# Editing a nanobody against an Aciduliprofundum hydrolase

The target is a HAD-superfamily hydrolase (subfamily IA, variant 1) from Aciduliprofundum, possibly a single domain of it.

Target sequence: MAIKLVIFDLDDTIVENTIPFSEMRERILNEMGIEDAPKHLYEFLKARGEEYLKLLEREEIKRAKKARIASSLPSVLEFLKERGIKKAVLTRNSKKATIIALGDYVKEFDAIITREDEFEPKPSDEAVNYLLKKFNVSKDECIVVGDYDYDIIAGKRAGCITVGVRMGKGDYRIEDIRELVELISMLENDIR

The binder is a 119-residue nanobody, starting from this sequence: QVQLVESGGGLVQAGGSLRLSCAASGYTNDIKPMGWYRQAPGKERELVAGISLESGSKYYADSVKGRFTISRDNAKNTVYLQMNSLKPEDTAVYYCAAHSLGKSNLNYWGQGTQVTVSS

Computed backbone of the complex, before any changes:
Amino acid sequence: MAIKLVIFDLDDTIVENTIPFSEMRERILNEMGIEDAPKHLYEFLKARGEEYLKLLEREEIKRAKKARIASSLPSVLEFLKERGIKKAVLTRNSKKATIIALGDYVKEFDAIITREDEFEPKPSDEAVNYLLKKFNVSKDECIVVGDYDYDIIAGKRAGCITVGVRMGKGDYRIEDIRELVELISMLENDIR
Amino acid sequence: QVQLVESGGGLVQAGGSLRLSCAASGYTNDIKPMGWYRQAPGKERELVAGISLESGSKYYADSVKGRFTISRDNAKNTVYLQMNSLKPEDTAVYYCAAHSLGKSNLNYWGQGTQVTVSS
């Protein structure tokens, strides 16, 4: 089995945040005086008004400015490039925050999907299926990598190989994205 | 040439344990990961567990996580798969593989060892 596409989640997968999501979420809710909200705020705040979305984006940008590229990302991207494997980012984060967080590495990705691209968000498989079609890649030739349940569910719904970073869900668990190099090599011998 | 010899397969009752061994000879520096694959009748071959010979990192399929443990003995060039809490769906031929990440990307396979888990 050949791997032809890897779809990465952004936050805490290829970008390391010094501000935890829970801390950013708490600050937003406290500033707005909201006591009970879903974990993922975008749709909830969108329903409440544009001023709430502006606050969310402001905090996302602040978080992105303090983020760091995962130390293993450059070597993983070089391996994927050397093998002719397409590289995509799929994130619920904003486009502006995503570009800030990735910096010069934006150009290393063959596609970047953010919330502004108007796909049904993860855990929907809509964006994953779009990327499969865009790159003419079969579901069993695609790896979806993320650190959160929604990434894994989206990948599983699309029928892709799923890899959890520091989490037990998915077809495989890794502790660092550098382990994709060996995992991809082993998976090329998996006949599913 | 790299040669891989599996041992430790057999018949075991559900809930039991087996330990598979894979002895490697003719080893080259290009071999980085080694792994266990399995193939049940009428199904495709799947990766079960892998180990990096360079870093010691371990990889597990979700279906065996918490039940199977891969390990190695560097002195003997041997990789082990400890299989606990075995289930009938674990019944398969288990293959050891070694993967060269060098220029040729060669893969080496053992002959396979049968594991049968009875209910």

The site lies mainly at the target's C-terminal end, from Gly170 to Arg192. A strand carrying Tyr172 and Ile174 leads through an acidic loop into a helix bearing Arg178, Glu179, Glu182, Leu183, Met186 and Asn189, followed by a short tail. Numbering runs sequentially along each chain and follows no antibody scheme.

All structures and outcomes here come from computation, not from an assay. Each mutant is made from, and compared with, the best design so far, called the baseline.

1. Could Ser57→Pro in CDR2 and Ser104→Tyr in CDR3 give the binder a tighter hold? Prediction: no, a looser hold. In the baseline, Ser57 only grazes target Glu179, and Ser104 has no steady partner. The mutant cannot be placed reliably on the target. Proline may distort CDR2, but the contacts do not show which edit is responsible. Both are dropped.

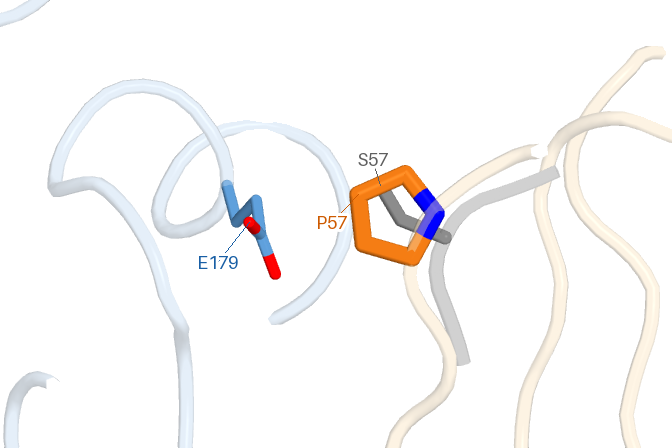
Ser57→Pro is overlaid on the baseline pose near target Glu179, with the old side chain gray, the new one orange and target residues blue. Each close-up shows one of several predicted models, with close polar atoms joined by dashes; only those that persist from model to model count as bonds in the text.

2. Is Ser55→Leu in CDR2 a help, a hindrance, or neither? Prediction: a help. Serine has no stable contact here, whereas leucine packs against target Arg178, probably using the hydrocarbon stretch below arginine's charged tip. Elsewhere, binder Tyr59 gains a hydrogen bond to target Glu179, while binder Glu44 loses its contacts with target Ile191 and Arg192. Leu55 joins the baseline.

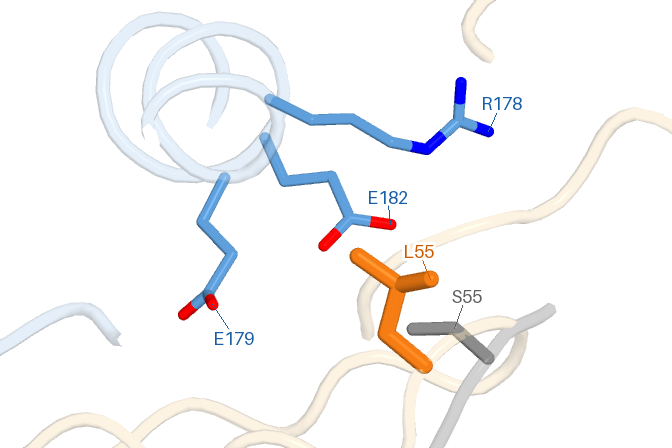
Ser55→Leu is shown with target Arg178, Glu179 and Glu182.

3. How do Pro33→Ser in CDR1 and Gly50→Val in CDR2 change binding? Prediction: they erode it. Pro33 rests against target Glu182 and Met186, and Gly50 just reaches Met186. No dependable pose emerges for the mutant. Serine may give up the ring's packing, or valine may crowd the methionine. The baseline stands.

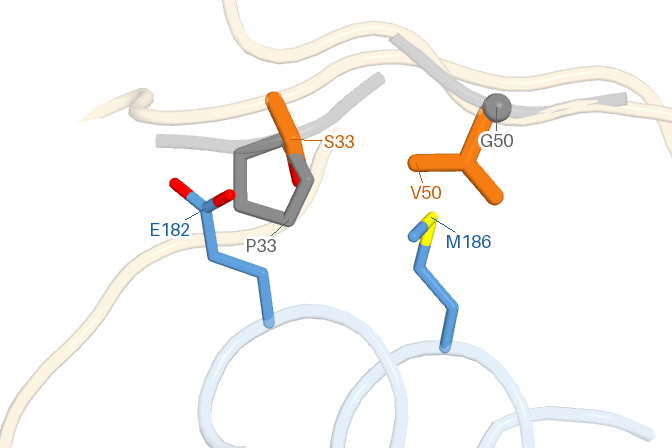
Pro33→Ser and Gly50→Val are overlaid on the baseline pose beside target Glu182 and Met186.

4. Could Tyr59→Lys in CDR2 tighten the binder's hold? Prediction: no, a far looser hold. Tyr59 lies against target Ile174, Glu179 and Met186 and hydrogen-bonds to Glu179. Lysine could in principle pair with that glutamate, yet the mutant's placement is uncertain. A flexible, charged chain seems a poor substitute for a ring on this largely nonpolar patch, and tyrosine stays.

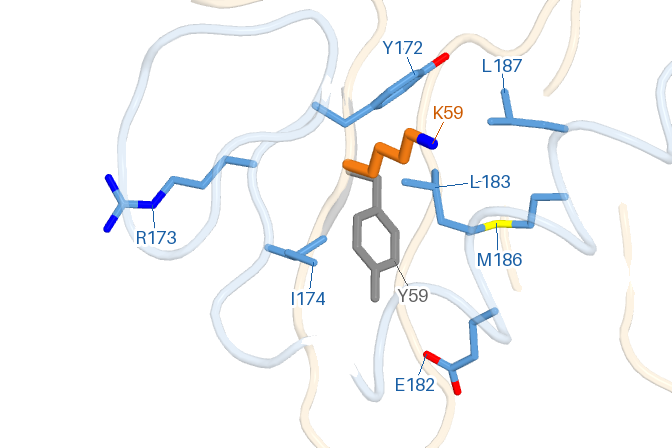
Tyr59→Lys is overlaid on the baseline pose among target residues including Tyr172, Ile174, Leu183 and Met186.

5. What is the verdict on Tyr59→Val: help, hindrance, or neither? Prediction: a large hindrance. Valine is nonpolar, but it too yields no convincing complex. It is probably too short to span target Ile174 and Met186 as the ring does, so hydrophobicity alone appears insufficient. The edit is discarded.

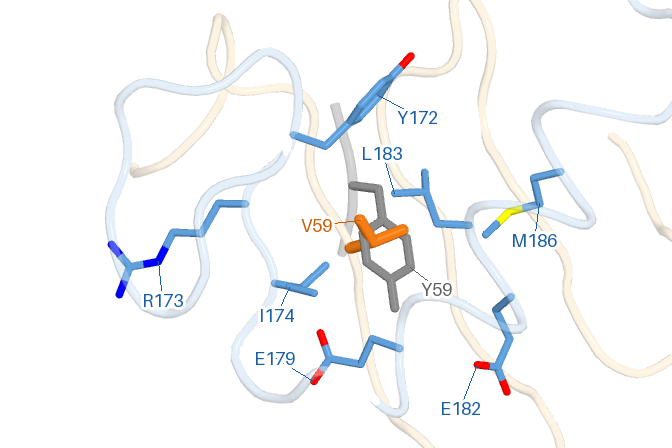
Tyr59→Val is shown with target residues including Ile174, Glu179 and Met186.

6. What do Tyr59→Ala and, in CDR3, Asn105→Tyr do to binding? Prediction: they erode it severely. Alanine removes the ring and its hydrogen bond, while Asn105 only brushes target Arg83 and Arg192 in the baseline. The mutant has no trustworthy pose. Losing the ring would fit mutants 4 and 5, although Tyr105 may also contribute. Neither edit is kept.

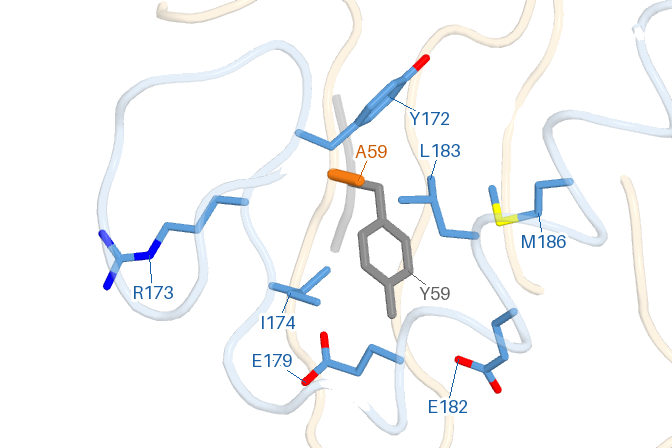
Tyr59→Ala is shown with target residues including Tyr172, Ile174, Glu179 and Met186.

7. Could Tyr59→Phe and, in CDR3, His99→Trp give a tighter hold? Prediction: yes, a far tighter hold. Phe59 keeps target Ile174 and Met186, gives up Glu179, and adds Tyr172 and Leu183. Without its hydroxyl, the ring may settle better among these nonpolar side chains. Trp99 loses histidine's hydrogen bond to target Asn189 but still lies against Met186 and Asn189, and it adds Ser185.

The binder's framework contacts shift too. Glu44 and Arg45 gain contacts with target Ile191, Leu47 trades target Tyr172 for packing against Asp190, and Lys65 loses a hydrogen bond to target Gly170. Neither edit can be credited alone, and both enter the baseline.

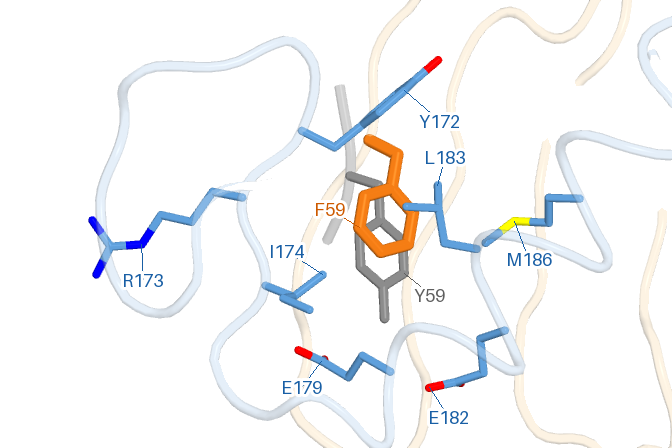
Tyr59→Phe is shown with target residues including Tyr172, Ile174, Leu183 and Met186.

8. Are Leu55→Asp and, in CDR3, Asn107→Leu a help, a hindrance, or neither? Prediction: a large hindrance. Leu55 now nestles against target Glu175, Asp176, Arg178 and Glu179, while Asn107 only skims target Asn189. The mutant cannot be positioned with confidence. Aspartate would bring negative charge to an acidic patch, a plausible cost that cannot be separated from the effect of Leu107. The baseline is unchanged.

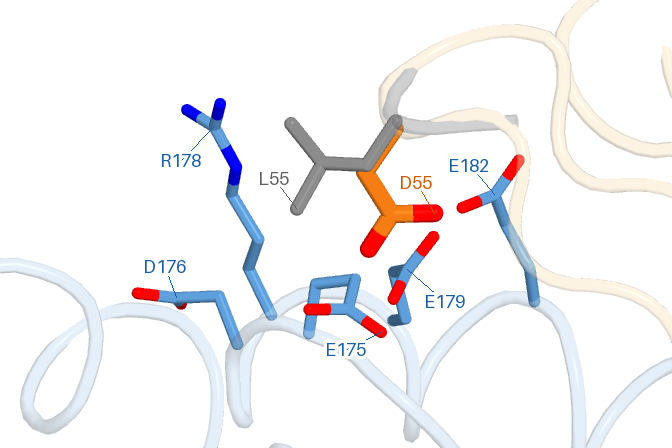
Leu55→Asp is overlaid on the baseline pose near target Glu175, Asp176, Arg178, Glu179 and Glu182.

9. How does Leu55→Gly change binding? Prediction: it erodes it sharply. Glycine removes the side chain that meets the target's acidic loop and Arg178, and no reliable pose remains. Since no charge is added, lost packing is a likely cause, perhaps along with a floppier CDR2. Leucine stays.

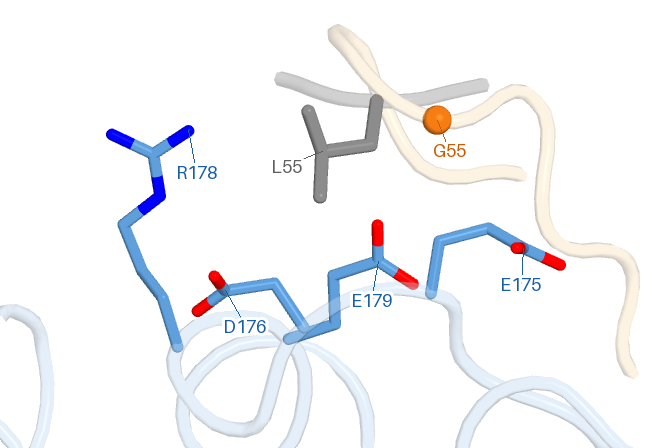
Leu55→Gly is shown with target Glu175, Asp176, Arg178 and Glu179.

10. Could Leu55→Thr strengthen the binder's hold? Prediction: no, a much looser hold. Threonine offers a hydroxyl to polar neighbours, but the modelled complex is doubtful. Being shorter and branched nearer the backbone, it probably cannot cover the target surface from Glu175 to Glu179 as leucine does. The edit is dropped.

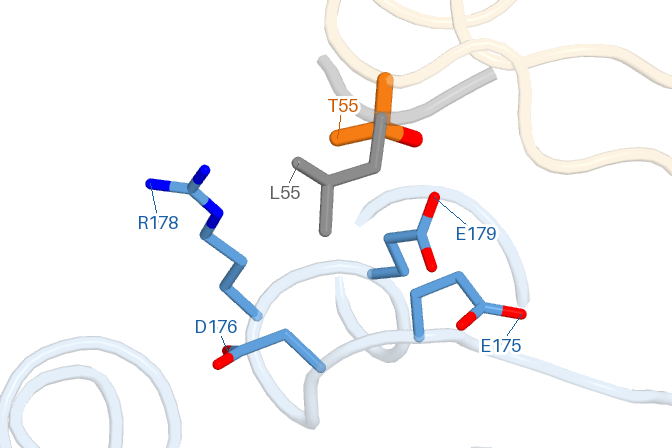
Leu55→Thr is overlaid on the baseline pose beside target Glu175, Asp176, Arg178 and Glu179.

11. Does Phe59→Leu help, hinder, or do neither? Prediction: it hinders greatly. Phe59 contacts target Tyr172, Ile174, Leu183 and Met186, whereas the leucine mutant finds no well-defined placement. Even a sizeable aliphatic group falls short, suggesting that this patch needs a broad, flat ring. Phenylalanine remains.

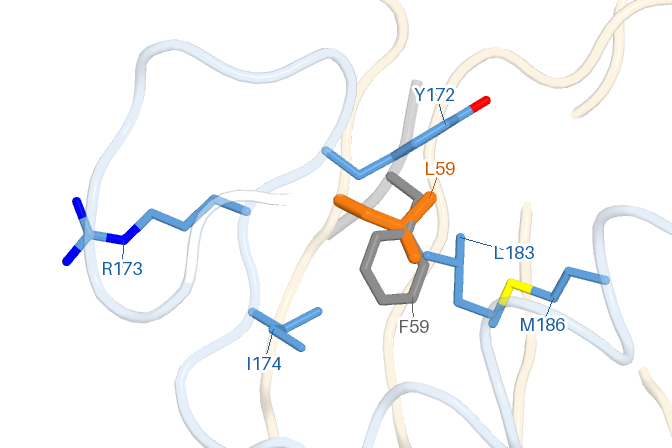
Phe59→Leu is shown with target Tyr172, Arg173, Ile174, Leu183 and Met186.

12. What effect do Ser57→Glu and Asn107→Thr have on binding? Prediction: they erode it badly. In this baseline, Ser57 hydrogen-bonds to target Glu179 through both backbone and side chain, and Asn107 has only a glancing contact with target Asn189. The mutant's pose is unresolved. Glutamate would replace a hydrogen-bond donor with a repelling charge, though Thr107 may share the blame. Both edits are set aside.

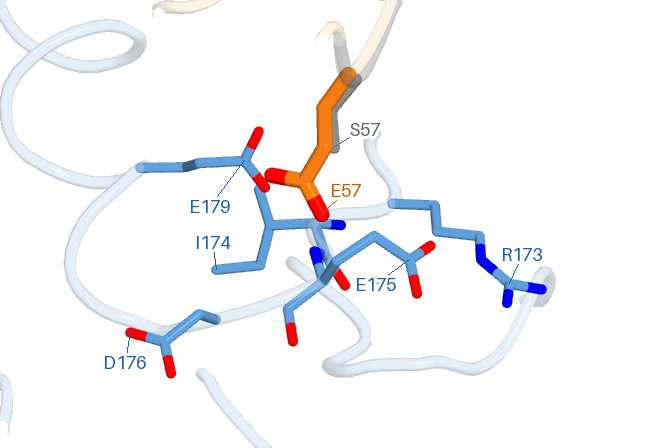
Ser57→Glu is overlaid on the baseline pose near target residues including Glu175, Asp176 and Glu179.

13. Could Leu55→Ser give this baseline a tighter hold? Prediction: no, a far looser hold. Restoring the starting residue removes leucine's packing against the target's loop and helix and leaves no credible pose. This mirrors mutant 2 and indicates that leucine still matters alongside Phe59 and Trp99, so it is retained.

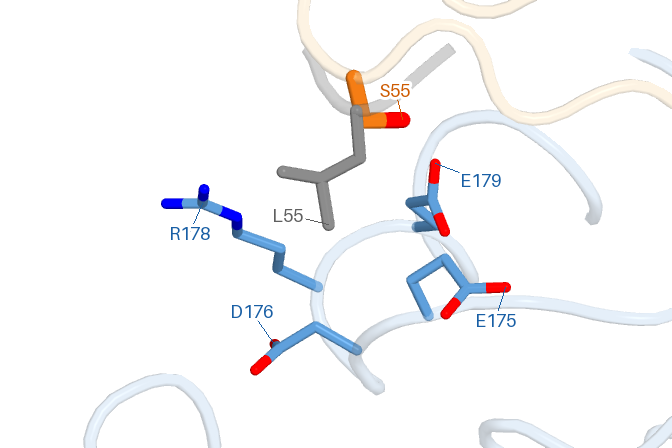
Leu55→Ser is overlaid on the baseline pose with target Glu175, Asp176, Arg178 and Glu179.

14. What is the verdict on Trp99→His with Asn105→Gln: help, hindrance, or neither? Prediction: a help. His99 gives up tryptophan's packing against target Ser185 and Met186 but recovers the hydrogen bond to Asn189. Gln105 packs against and hydrogen-bonds to target Arg83, which asparagine hardly reaches, probably because glutamine is one methylene longer. Either edit could supply the gain, and both are carried forward.

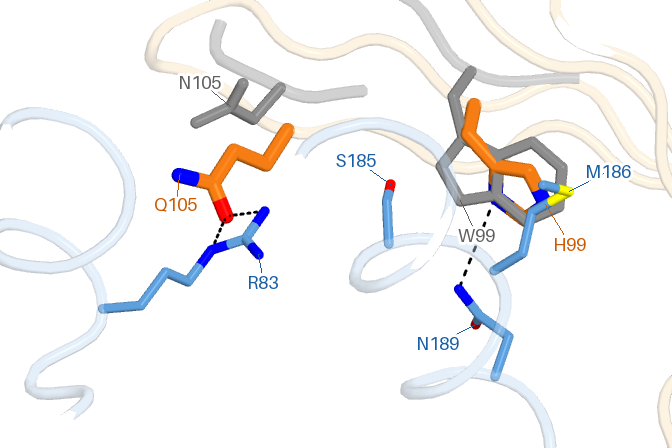
Trp99→His and Asn105→Gln are shown with target Arg83, Ser185, Met186 and Asn189.

15. How do Ser57→Arg and Phe59→Tyr alter binding? Prediction: they erode it severely. With no secure pose for the mutant, the reasons are tentative. Arginine complements the charge of target Glu179 but may be too long to reproduce serine's close hydrogen bonds. Tyrosine, tolerated in earlier baselines, returns a hydroxyl to the ring beside target Tyr172 and Leu183. Neither edit is adopted.

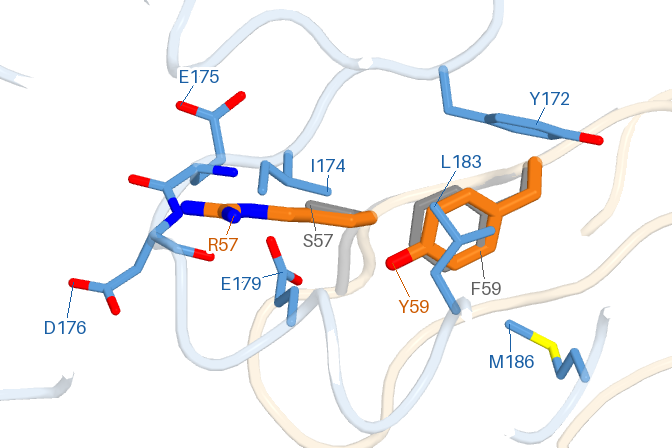
Phe59→Tyr and Ser57→Arg are overlaid on the baseline pose among target residues including Tyr172, Glu179 and Leu183.

16. Could Gly50→Ser and Leu55→Ile tighten the hold? Prediction: no, a far looser hold. Gly50 lies at the edge of target Met186, and Leu55 sits against target Asp176, Arg178 and Glu179. The mutant's arrangement is uncertain. Serine may crowd the methionine, or isoleucine's different branching may spoil the fit. The baseline stands.

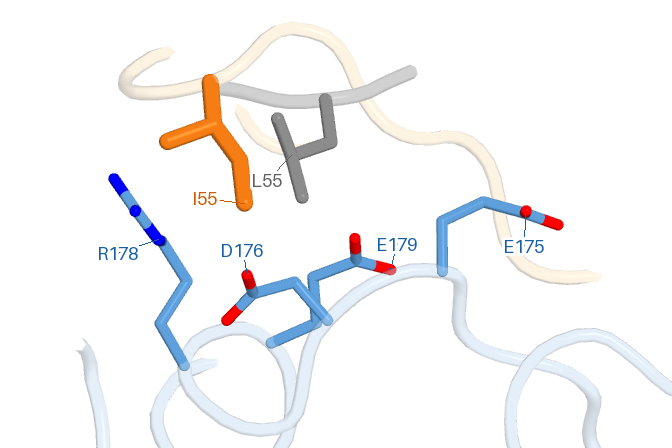
Leu55→Ile is shown with target Glu175, Asp176, Arg178 and Glu179.

The best design overall is mutant 14, predicted to bind far better than the start. It differs from the start by Ser55→Leu, Tyr59→Phe and Asn105→Gln.

Final sequence: QVQLVESGGGLVQAGGSLRLSCAASGYTNDIKPMGWYRQAPGKERELVAGISLELGSKFYADSVKGRFTISRDNAKNTVYLQMNSLKPEDTAVYYCAAHSLGKSQLNYWGQGTQVTVSS

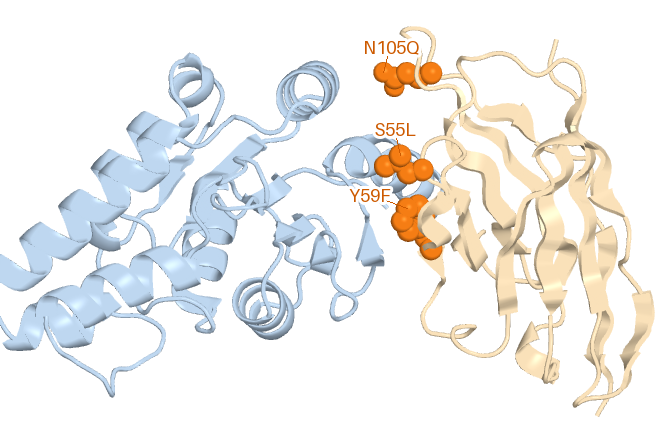
The whole final complex is shown with the target pale blue, the binder pale orange and the side chains that differ from the start as orange spheres.

For this target, the predictions favor a binder whose CDR2 packs closely. Position 59 suits phenylalanine, set against target Tyr172, Ile174, Leu183 and Met186. Position 55 suits leucine, even though its target neighbours Asp176, Arg178 and Glu179 are charged. A small serine at 57 supplies hydrogen bonds to target Glu179.

In CDR3, the favored design uses polar side chains, with His99 and Asn107 bonding to target Asn189 and Gln105 reaching target Arg83. Binder Pro33 rests on the target helix, while framework residues Tyr37, Glu44 to Leu47, and Trp109 hold the helix end and tail, although no mutant tests these framework positions.

The predictions argue most directly against lysine or aliphatic residues at binder position 59, and against glycine or small polar residues at 55. Proline or charge at 57, a side chain at 50, and replacement of Pro33 or Asn107 also look unfavorable, but that evidence comes only from paired edits.